Engineer: The target is an ArsR family transcriptional regulator from Tistrella, possibly just one domain. The site spans helices, strands and loops, and the binder is an antibody Fv.

Target sequence: MTERDLTDRMDPAAGRRLAILRILIDQDGAANESVIGTNLWALQYRGLASAPDTVRADLDHLRDAGLVRTDWYRGMVMGAEITPRGRLYLRRQVPAVPGVAYPLIGD

Starting binder: VH: QVQLQQSGAELVRPGTSVKISCKASGYKFINNYIGWVKQRPGHGLEWIGDIDLIKGETNYNEKFKGKATLTADTSSSTAYMQLSSLTSEDSAVYFCATWRIRKEYWGQGTTLTVSS VL: DIQMTQSSSSFSVSLGDRTTITCKASEDLGNKLAWFQQKPGNAPRLLISGASRLQTGVPSRFSGSGSGKDYTLSITSLQTEDVATYYCQQMQNEDGTFGGGTKLEIK

Computed backbone of the complex, before any changes:
């Protein structure tokens, strides 16, 4: 396997977005960007990968895919809640979506 | 399920300090911002500030810098607001609030009376 | 500082009528505006965030509209339980300025 082939099989943004859905489950279905960023950092998404702008872009992507709802606390802090479709995604009960890793069988 | 229980009414003298508590239950405390609001009769509502419990960061309305200090104790799921150098202008009902997506939860209010 | 003006301090309306409450800001808020309801002896209740996002459990007869500096809360088919004071709040900056409130009474 070439280094390019390994990189194509491992999309850090797609994995990170799946991890956000799992973080939301662990937080009883909802979390703000501060909680999400801290949990991503603990999962070894370091530097810009857990920065507020990255979390916000990931939440926009997940919202556009119908996997989360988003809102703003006082216009300053983004929050997200996993949708019923997002819960089904974690169970492989809806089709894979672009830019979000699909859960492995047995998860 | 989220509930915010505030400490009881306070009657205090001018020039002293007071600390009002806001205890959260029914959800993970650190998953919240806790905001604080002042309400005086005839003056409507005033935003004091908030605290991000996971980062420990605070934001204040400029009017309340030096007057209010927001802290929290995550082990007891309690947020605090300390008001210093009390005057009669500080006599009000104070509310805490926390947020979940498209729903805010409020404490019952704490009445502070500053009297000589 | 951002000034928030609610032009009417109070007014009386008939049951079942449509009512609007206005809020004007001294600066463009970018839709970072909230509406609250408060009854005597109670904490405020968040109705609308982001100028138009209806909060969970709030009746659909409530709606928010507007942009820039001018915002409106609408209540269709007014009910007796809608007797309250209504506040707007700007969320553009950390001062979080409230409007002066508009008290709604039934004739």
């Amino acid at each position: 396997m070439t280094e390019r082939d390994l990189t194509d099989r491992m999309d850090p943004a797609a994995g990170r977005r799946l991890a956000i859905l799992r973080i939301l489950i662990d937080q009883d279905g909802a979390a703000n960007e501060s909680v999400i960023g801290t949990n991503l950092w603990a999962l070894q998404y370091r530097g810009l990968a857990s920065a507020p702008d990255t979390v916000r872009a990931d939440l926009d992507h997940l919202r556009d895919a119908g996997l989360v709802r988003t809102d703003w606390y006082r216009g300053m802090v983004m929050g997200a809640e996993i949708t019923p479709r997002g819960r089904l995604y974690l169970r492989r009960q809806v089709p894979a979506v672009p830019g979000v890793a699909y859960p492995l069988i047995g998860d | 399920q989220v509930q915010l229980q505030q400490s009881g009414a306070e009657l205090v003298r001018p020039g002293t300090s007071v600390k009002i508590s806001c205890k959260a239950s029914g959800y993970k405390f650190i998953n919240n911002y806790i905001g604080w609001v002042k309400q005086r009769p005839g003056h409507g509502l005033e935003w004091i500030g908030d605290i991000d419990l996971i980062k420990g960061e605070t934001n204040y309305n400029e009017k309340f810098k030096g007057k209010a200090t927001l802290t929290a104790d995550t082990s007891s799921s309690t947020a605090y607001m300390q008001l210093s150098s009390l005057t009669s202008e500080d006599s009000a009902v104070y509310f805490c609030a926390t947020w979940r997506i498209r729903k805010e939860y409020w404490g019952q209010g704490t009445t502070l009376t500053v009297s000589s | 500082d951002i000034q928030m003006t609610q032009s009417s301090s109070s007014f009386s309306v008939s049951l079942g009528d449509r009512t609007t409450i206005t809020c004007k800001a001294s600066e463009d808020l970018g839709n970072k505006l909230a509406w609250f309801q408060q009854k005597p002896g109670n904490a405020p209740r968040l109705l609308i965030s982001g100028a138009s996002r209806l909060q969970t459990g709030v009746p659909s007869r409530f709606s928010g509209s507007g942009s820039g500096k001018d915002y409106t809360l609408s209540i269709t088919s007014l009910q007796t339980e809608d007797v309250a004071t209504y506040y707007c709040q700007q969320m553009q900056n950390e001062d979080g300025t409230f409007g002066g409130g508009t008290k709604l009474e039934i004739k």

Analyst: Every structure and binding effect here is a computational prediction, not a measurement. Numbering runs sequentially along each chain. Binder residues are marked heavy-chain or light-chain, and unmarked residues are the target's. Each step is compared with the parent sequence, the best design so far.

Engineer: Heavy-chain Ile101, in CDR-H3, packs against Asp71, Ala80 and Glu81. Does Ile101Gln undermine what the parent sequence does well?

Analyst: Yes, predicted binding weakens. No reliable pose emerges, but this strand surface may prefer a nonpolar side chain.

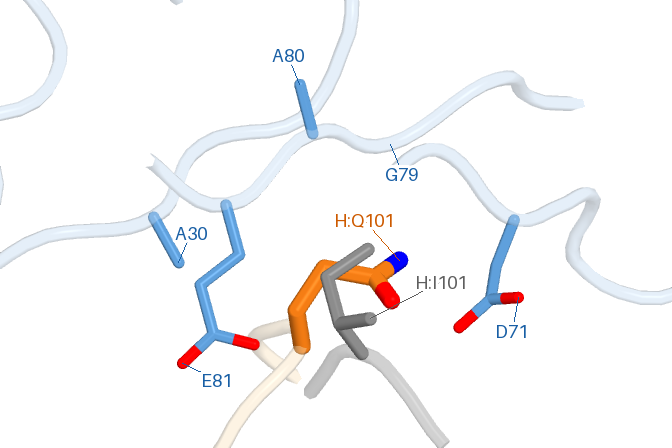
Heavy-chain Ile101Gln near Asp71, Ala80 and Glu81, with the old side chain gray, the new one orange and target residues blue. Throughout, dashed lines are the polar contacts of just the one model drawn; the text follows the consensus of the predictions, so the two can differ.

Engineer: Heavy-chain Trp99, in the same loop, lies against Asp71, Tyr73 and Gly79. What happens to predicted affinity with Trp99Ala?

Analyst: Predicted affinity falls sharply, and the pose is uncertain. A methyl group probably cannot fill the space the broad ring covers.

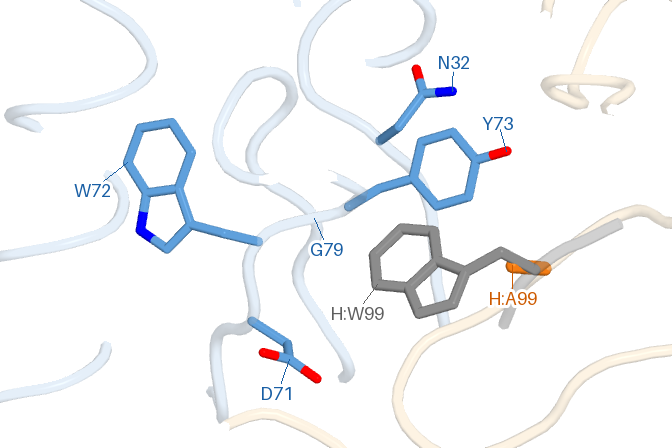
Heavy-chain Trp99Ala with Asp71, Tyr73 and Gly79.

Engineer: Heavy-chain Lys55, in CDR-H2, rests on Ser34. Is Lys55Asp predicted to bind less well?

Analyst: Yes, weaker binding is predicted. Aspartate only grazes Ser34, and heavy-chain Trp99 loses Asp71. Lysine's reach may matter.

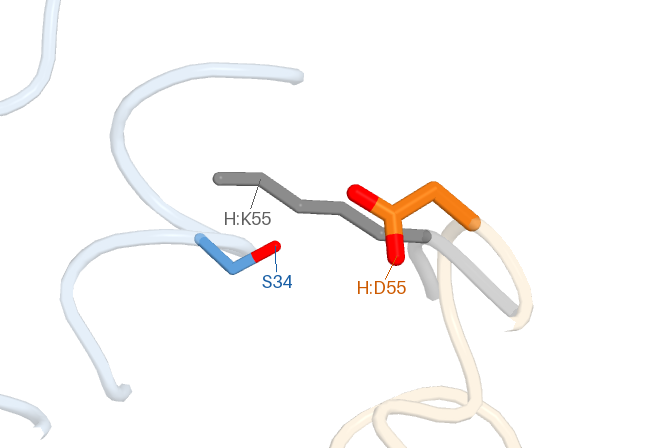
Heavy-chain Lys55Asp beside Ser34.

Engineer: Heavy-chain Tyr33, in CDR-H1, contacts Asn32, Tyr73 and Val77, while heavy-chain Glu104, in CDR-H3, brushes Tyr73. Assess whether Tyr33Leu with Glu104Asp damages predicted binding.

Analyst: It does; predicted binding suffers. Leucine keeps only Val77, and aspartate makes no lasting contact. Heavy-chain Asp50 gains a salt bridge to Arg74, but light-chain Gln89 loses its hydrogen bond there, and heavy-chain Trp99 loses Asp71 and Gly79. Lost aromatic packing could explain it, though the two effects are not separated.

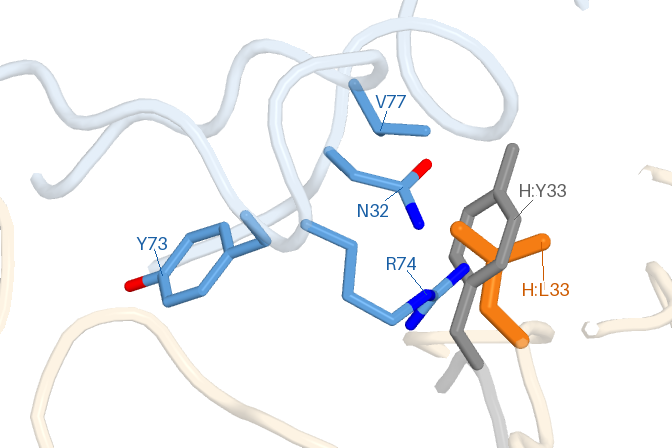
Heavy-chain Tyr33Leu with Asn32, Tyr73 and Val77.

Engineer: Heavy-chain Ile54, in CDR-H2, packs against Val35 and Thr38, and heavy-chain Arg102, in CDR-H3, forms a salt bridge with Asp71. Would ordering Ile54Phe with Arg102Phe be expected to give me a better binder?

Analyst: No, a roughly equivalent one is predicted. The first ring adds Ser34, and the second covers Arg69, Thr70, Asp71 and Glu81. Wider packing may offset losing the salt bridge and heavy-chain Asp52's hydrogen bond to Ser34. The parent sequence stays.

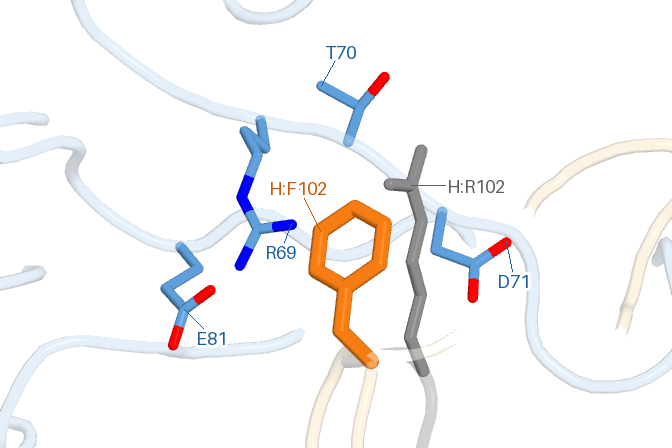
Heavy-chain Arg102Phe with Arg69, Thr70, Asp71 and Glu81.

Engineer: Light-chain Ser49, in the framework, hydrogen-bonds to Asp71. Does Ser49Asp undermine the interface?

Analyst: Yes, predicted binding is far weaker. No pose is dependable, but replacing a hydroxyl with a carboxylate beside Asp71 probably brings repulsion.

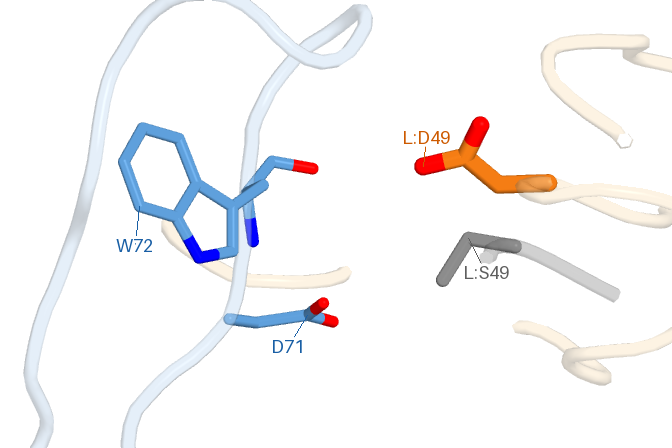
Light-chain Ser49Asp near Asp71 and Trp72.

Engineer: Back to heavy-chain Ile101, against Asp71, Ala80 and Glu81. What happens to predicted affinity with Ile101Asp?

Analyst: Predicted affinity falls. Aspartate sits near the like-charged Glu81, and the binder shifts. Heavy-chain Lys55 gains hydrogen bonds to Ser34 and Thr38, but heavy-chain Arg100 and light-chain Ser49 lose theirs. As with glutamine, polarity seems to suit this spot poorly.

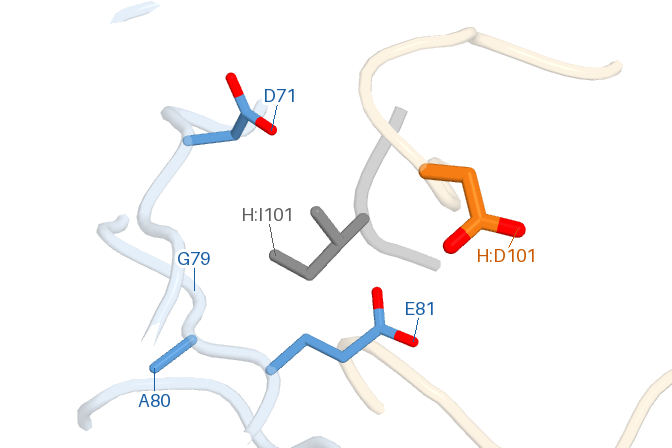
Heavy-chain Ile101Asp with Asp71, Ala80 and Glu81.

Engineer: Heavy-chain Ile54 still sits on Val35 and Thr38. Is Ile54Asp expected to bind less well?

Analyst: Yes, weaker binding is expected. Aspartate scarcely reaches Thr38, and the hydrogen bonds from heavy-chain Asp52 and light-chain Ser49 disappear. A short, charged side chain probably covers this helix poorly.

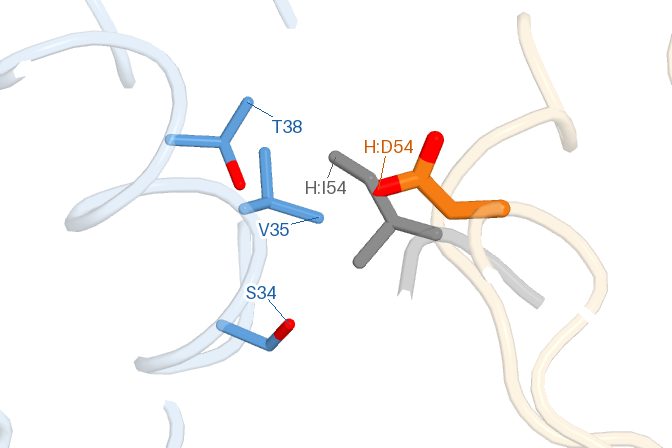
Heavy-chain Ile54Asp with Ser34, Val35 and Thr38.

Engineer: Heavy-chain Asp52, in CDR-H2, hydrogen-bonds to Ser34. Assess whether Asp52His damages predicted binding.

Analyst: It does; predicted binding suffers badly. With no trustworthy pose the cause is unclear, though the ring may be too bulky.

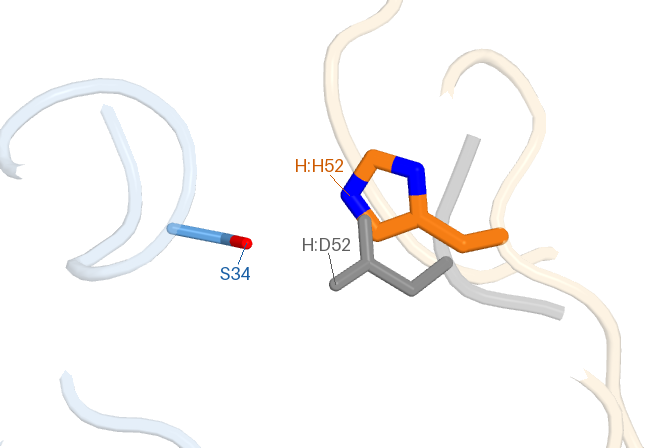
Heavy-chain Asp52His, laid onto the earlier design's pose, beside Ser34.

Engineer: Heavy-chain Tyr33 still meets Asn32, Tyr73 and Val77. Would ordering Tyr33Thr be expected to give me a better binder?

Analyst: No, a worse one is predicted, with an unsettled pose. Like leucine, threonine lacks the ring that probably spans this patch.

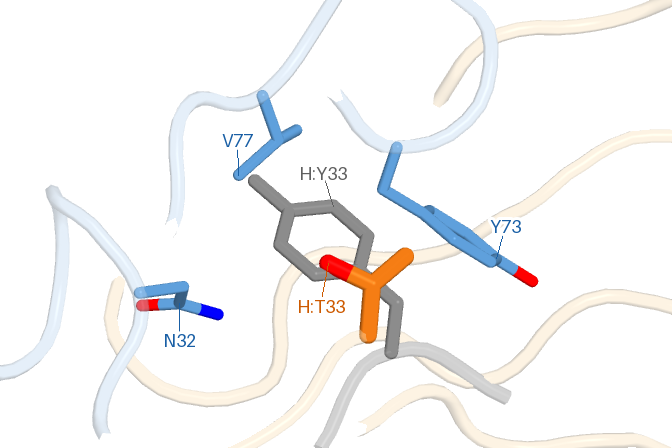
Heavy-chain Tyr33Thr with Asn32, Tyr73 and Val77.

Engineer: Returning to heavy-chain Lys55 on Ser34, does Lys55His undermine the parent sequence?

Analyst: Yes, predicted binding weakens, and no clear pose appears. Both replacements here lack lysine's length and firm positive charge, and either could matter.

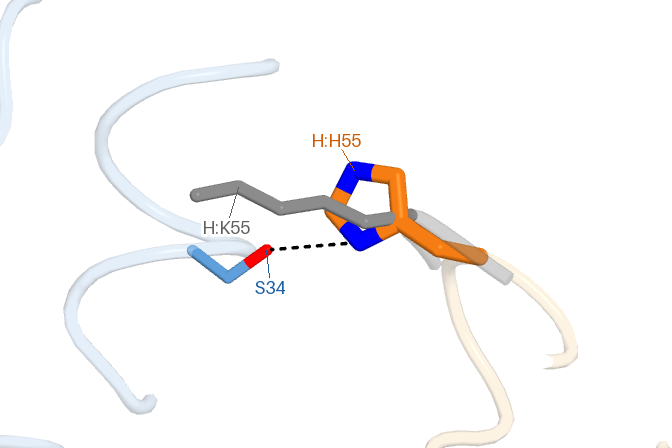
Heavy-chain Lys55His beside Ser34.

Engineer: Heavy-chain Asp50, in CDR-H2, lightly touches Tyr73 and Arg74. What happens to predicted affinity with Asp50Glu?

Analyst: Predicted affinity falls. Glutamate forms a salt bridge with Arg74, but heavy-chain Trp99 loses Asp71. The longer side chain may disturb packing worth more than the new charge pair.

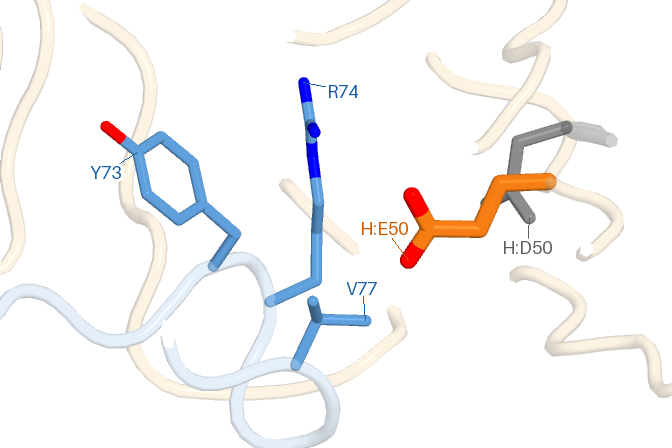
Heavy-chain Asp50Glu with Tyr73, Arg74 and Val77.

Engineer: Again, heavy-chain Ile54 lies on Val35 and Thr38. Is Ile54His predicted to bind less well?

Analyst: No, better binding is predicted. Histidine packs against Ser34, Val35 and Thr38 and hydrogen-bonds to Thr38. New hydrogen bonds also join heavy-chain Asp50 to Tyr73 and heavy-chain Arg102 to the Thr70 backbone, while those from heavy-chain Asp52 and light-chain Gln89 go. A polar ring plausibly suits a helix face mixing hydroxyl and methyl groups. This becomes the parent sequence.

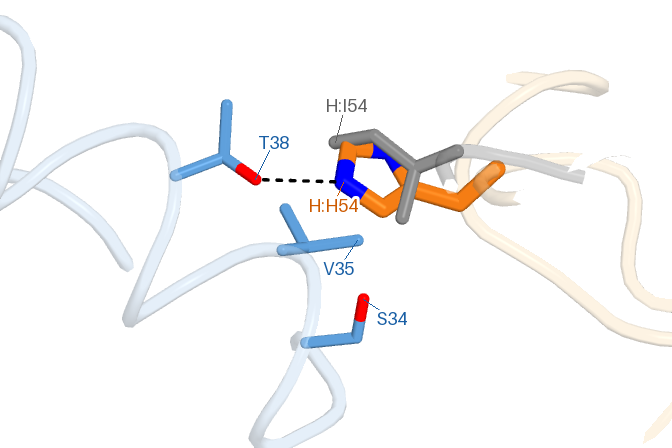
Heavy-chain Ile54His with Ser34, Val35 and Thr38.

Engineer: Heavy-chain Ile30, in CDR-H1, has no steady hold on the target. Assess whether Ile30Ala damages predicted binding.

Analyst: It doesn't; predicted binding improves. Alanine makes no steady contact either, but heavy-chain Arg100 gains a hydrogen bond to the Gln27 backbone. The effect seems indirect, and the contacts do not show how it arises. The swap is carried forward.

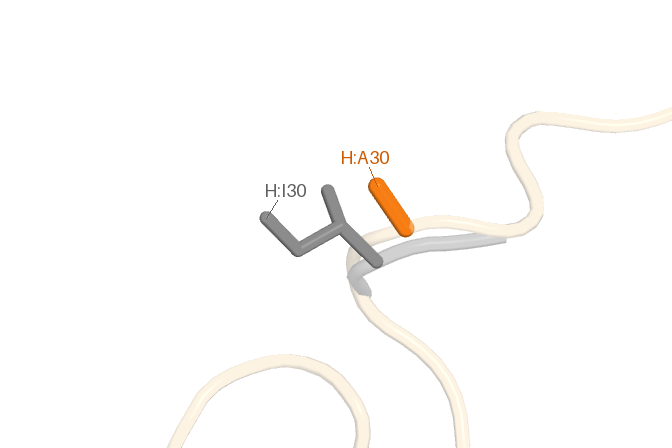
Heavy-chain Ile30Ala, with no target residue close enough to draw.

Engineer: Heavy-chain Ile101 now packs against Thr70, Gly79, Ala80 and Glu81, while light-chain Glu94, in CDR-L3, has no lasting contact. Would ordering Ile101Val with Glu94Pro be expected to give me a better binder?

Analyst: Yes, a better one is predicted. Valine keeps those partners and adds Asp71, proline makes no steady contact, and heavy-chain His54 stops packing on Thr38. The smaller nonpolar side chain may fit more snugly, or proline may stiffen its loop. Neither can take the credit alone, and both join the parent sequence.

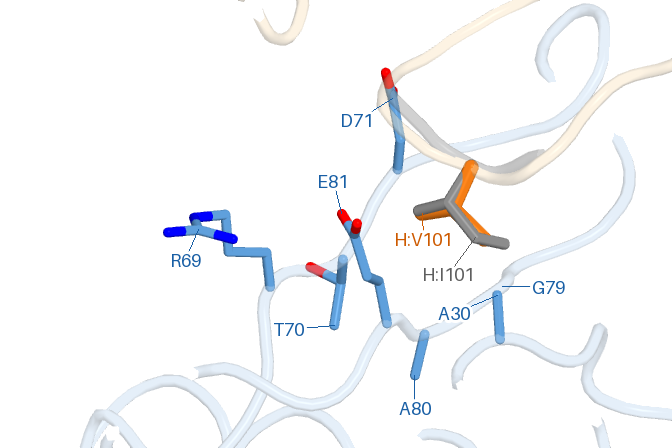
Heavy-chain Ile101Val with Thr70, Asp71, Gly79, Ala80 and Glu81.

Engineer: Heavy-chain Arg100, in CDR-H3, hydrogen-bonds to the backbone of Gln27 and Asp28. Does Arg100Thr undermine the interface?

Analyst: Yes, predicted binding is far weaker. Threonine just skims Ala30 and the pose moves. Some packing is gained, but hydrogen bonds vanish from heavy-chain Lys28 to Asp28, heavy-chain Asp50 to Tyr73 and heavy-chain His54 to Ser34. Arginine's long reach probably anchors the binder.

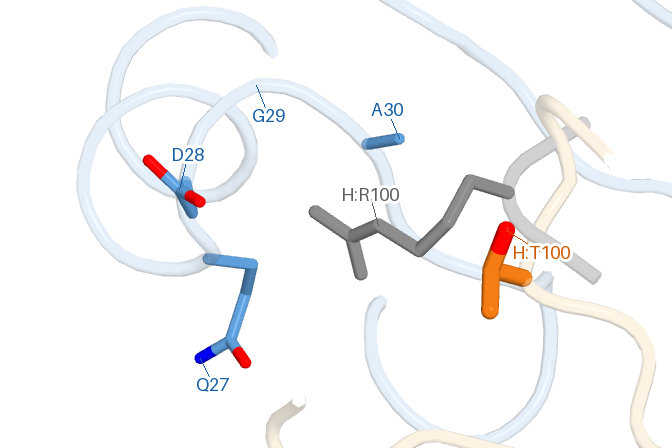
Heavy-chain Arg100Thr with Gln27, Asp28 and Ala30.

Engineer: Which design is best overall?

Analyst: The one with heavy-chain Ile30Ala, Ile54His and Ile101Val plus light-chain Glu94Pro. It is predicted to bind far better than the start, with a confidently modelled interface.

Final binder: VH: QVQLQQSGAELVRPGTSVKISCKASGYKFANNYIGWVKQRPGHGLEWIGDIDLHKGETNYNEKFKGKATLTADTSSSTAYMQLSSLTSEDSAVYFCATWRVRKEYWGQGTTLTVSS VL: DIQMTQSSSSFSVSLGDRTTITCKASEDLGNKLAWFQQKPGNAPRLLISGASRLQTGVPSRFSGSGSGKDYTLSITSLQTEDVATYYCQQMQNPDGTFGGGTKLEIK

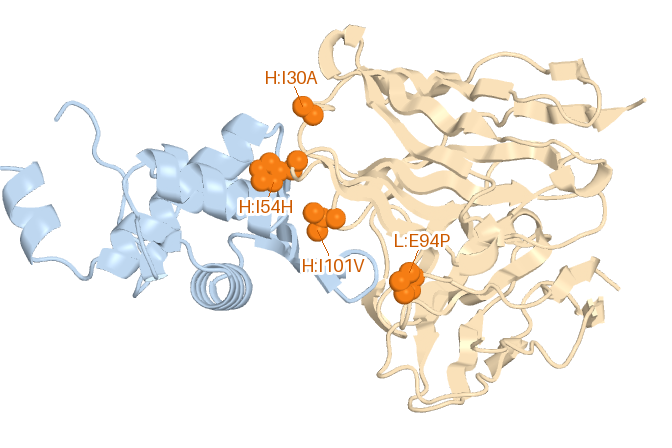
The final complex, with the target pale blue, the binder pale orange and side chains that differ from the start as orange spheres.

Engineer: What does this target want from a binder?

Analyst: The predictions favor large aromatics at heavy-chain 99 and 33 against Tyr73 and its surroundings, with a compact nonpolar residue at heavy-chain 101. Asp71 suits hydrogen-bond donors and positive charge, supplied by light-chain Ser49, Arg53 and Gln55 and heavy-chain Arg102, though phenylalanine replaces that last residue without clear cost in a paired swap.

They also favor heavy-chain Arg100 reaching the backbone of Gln27 and Asp28, and heavy-chain His54 on the helix, with heavy-chain Asp50, Asp52 and Lys55 retained and alanine at heavy-chain 30. They disfavor new acids beside Asp71, Glu81 or the Ser34 helix, shrinking the aromatic or arginine anchors at heavy-chain 33, 99 and 100, and gaining a salt bridge to Arg74 at the expense of packing.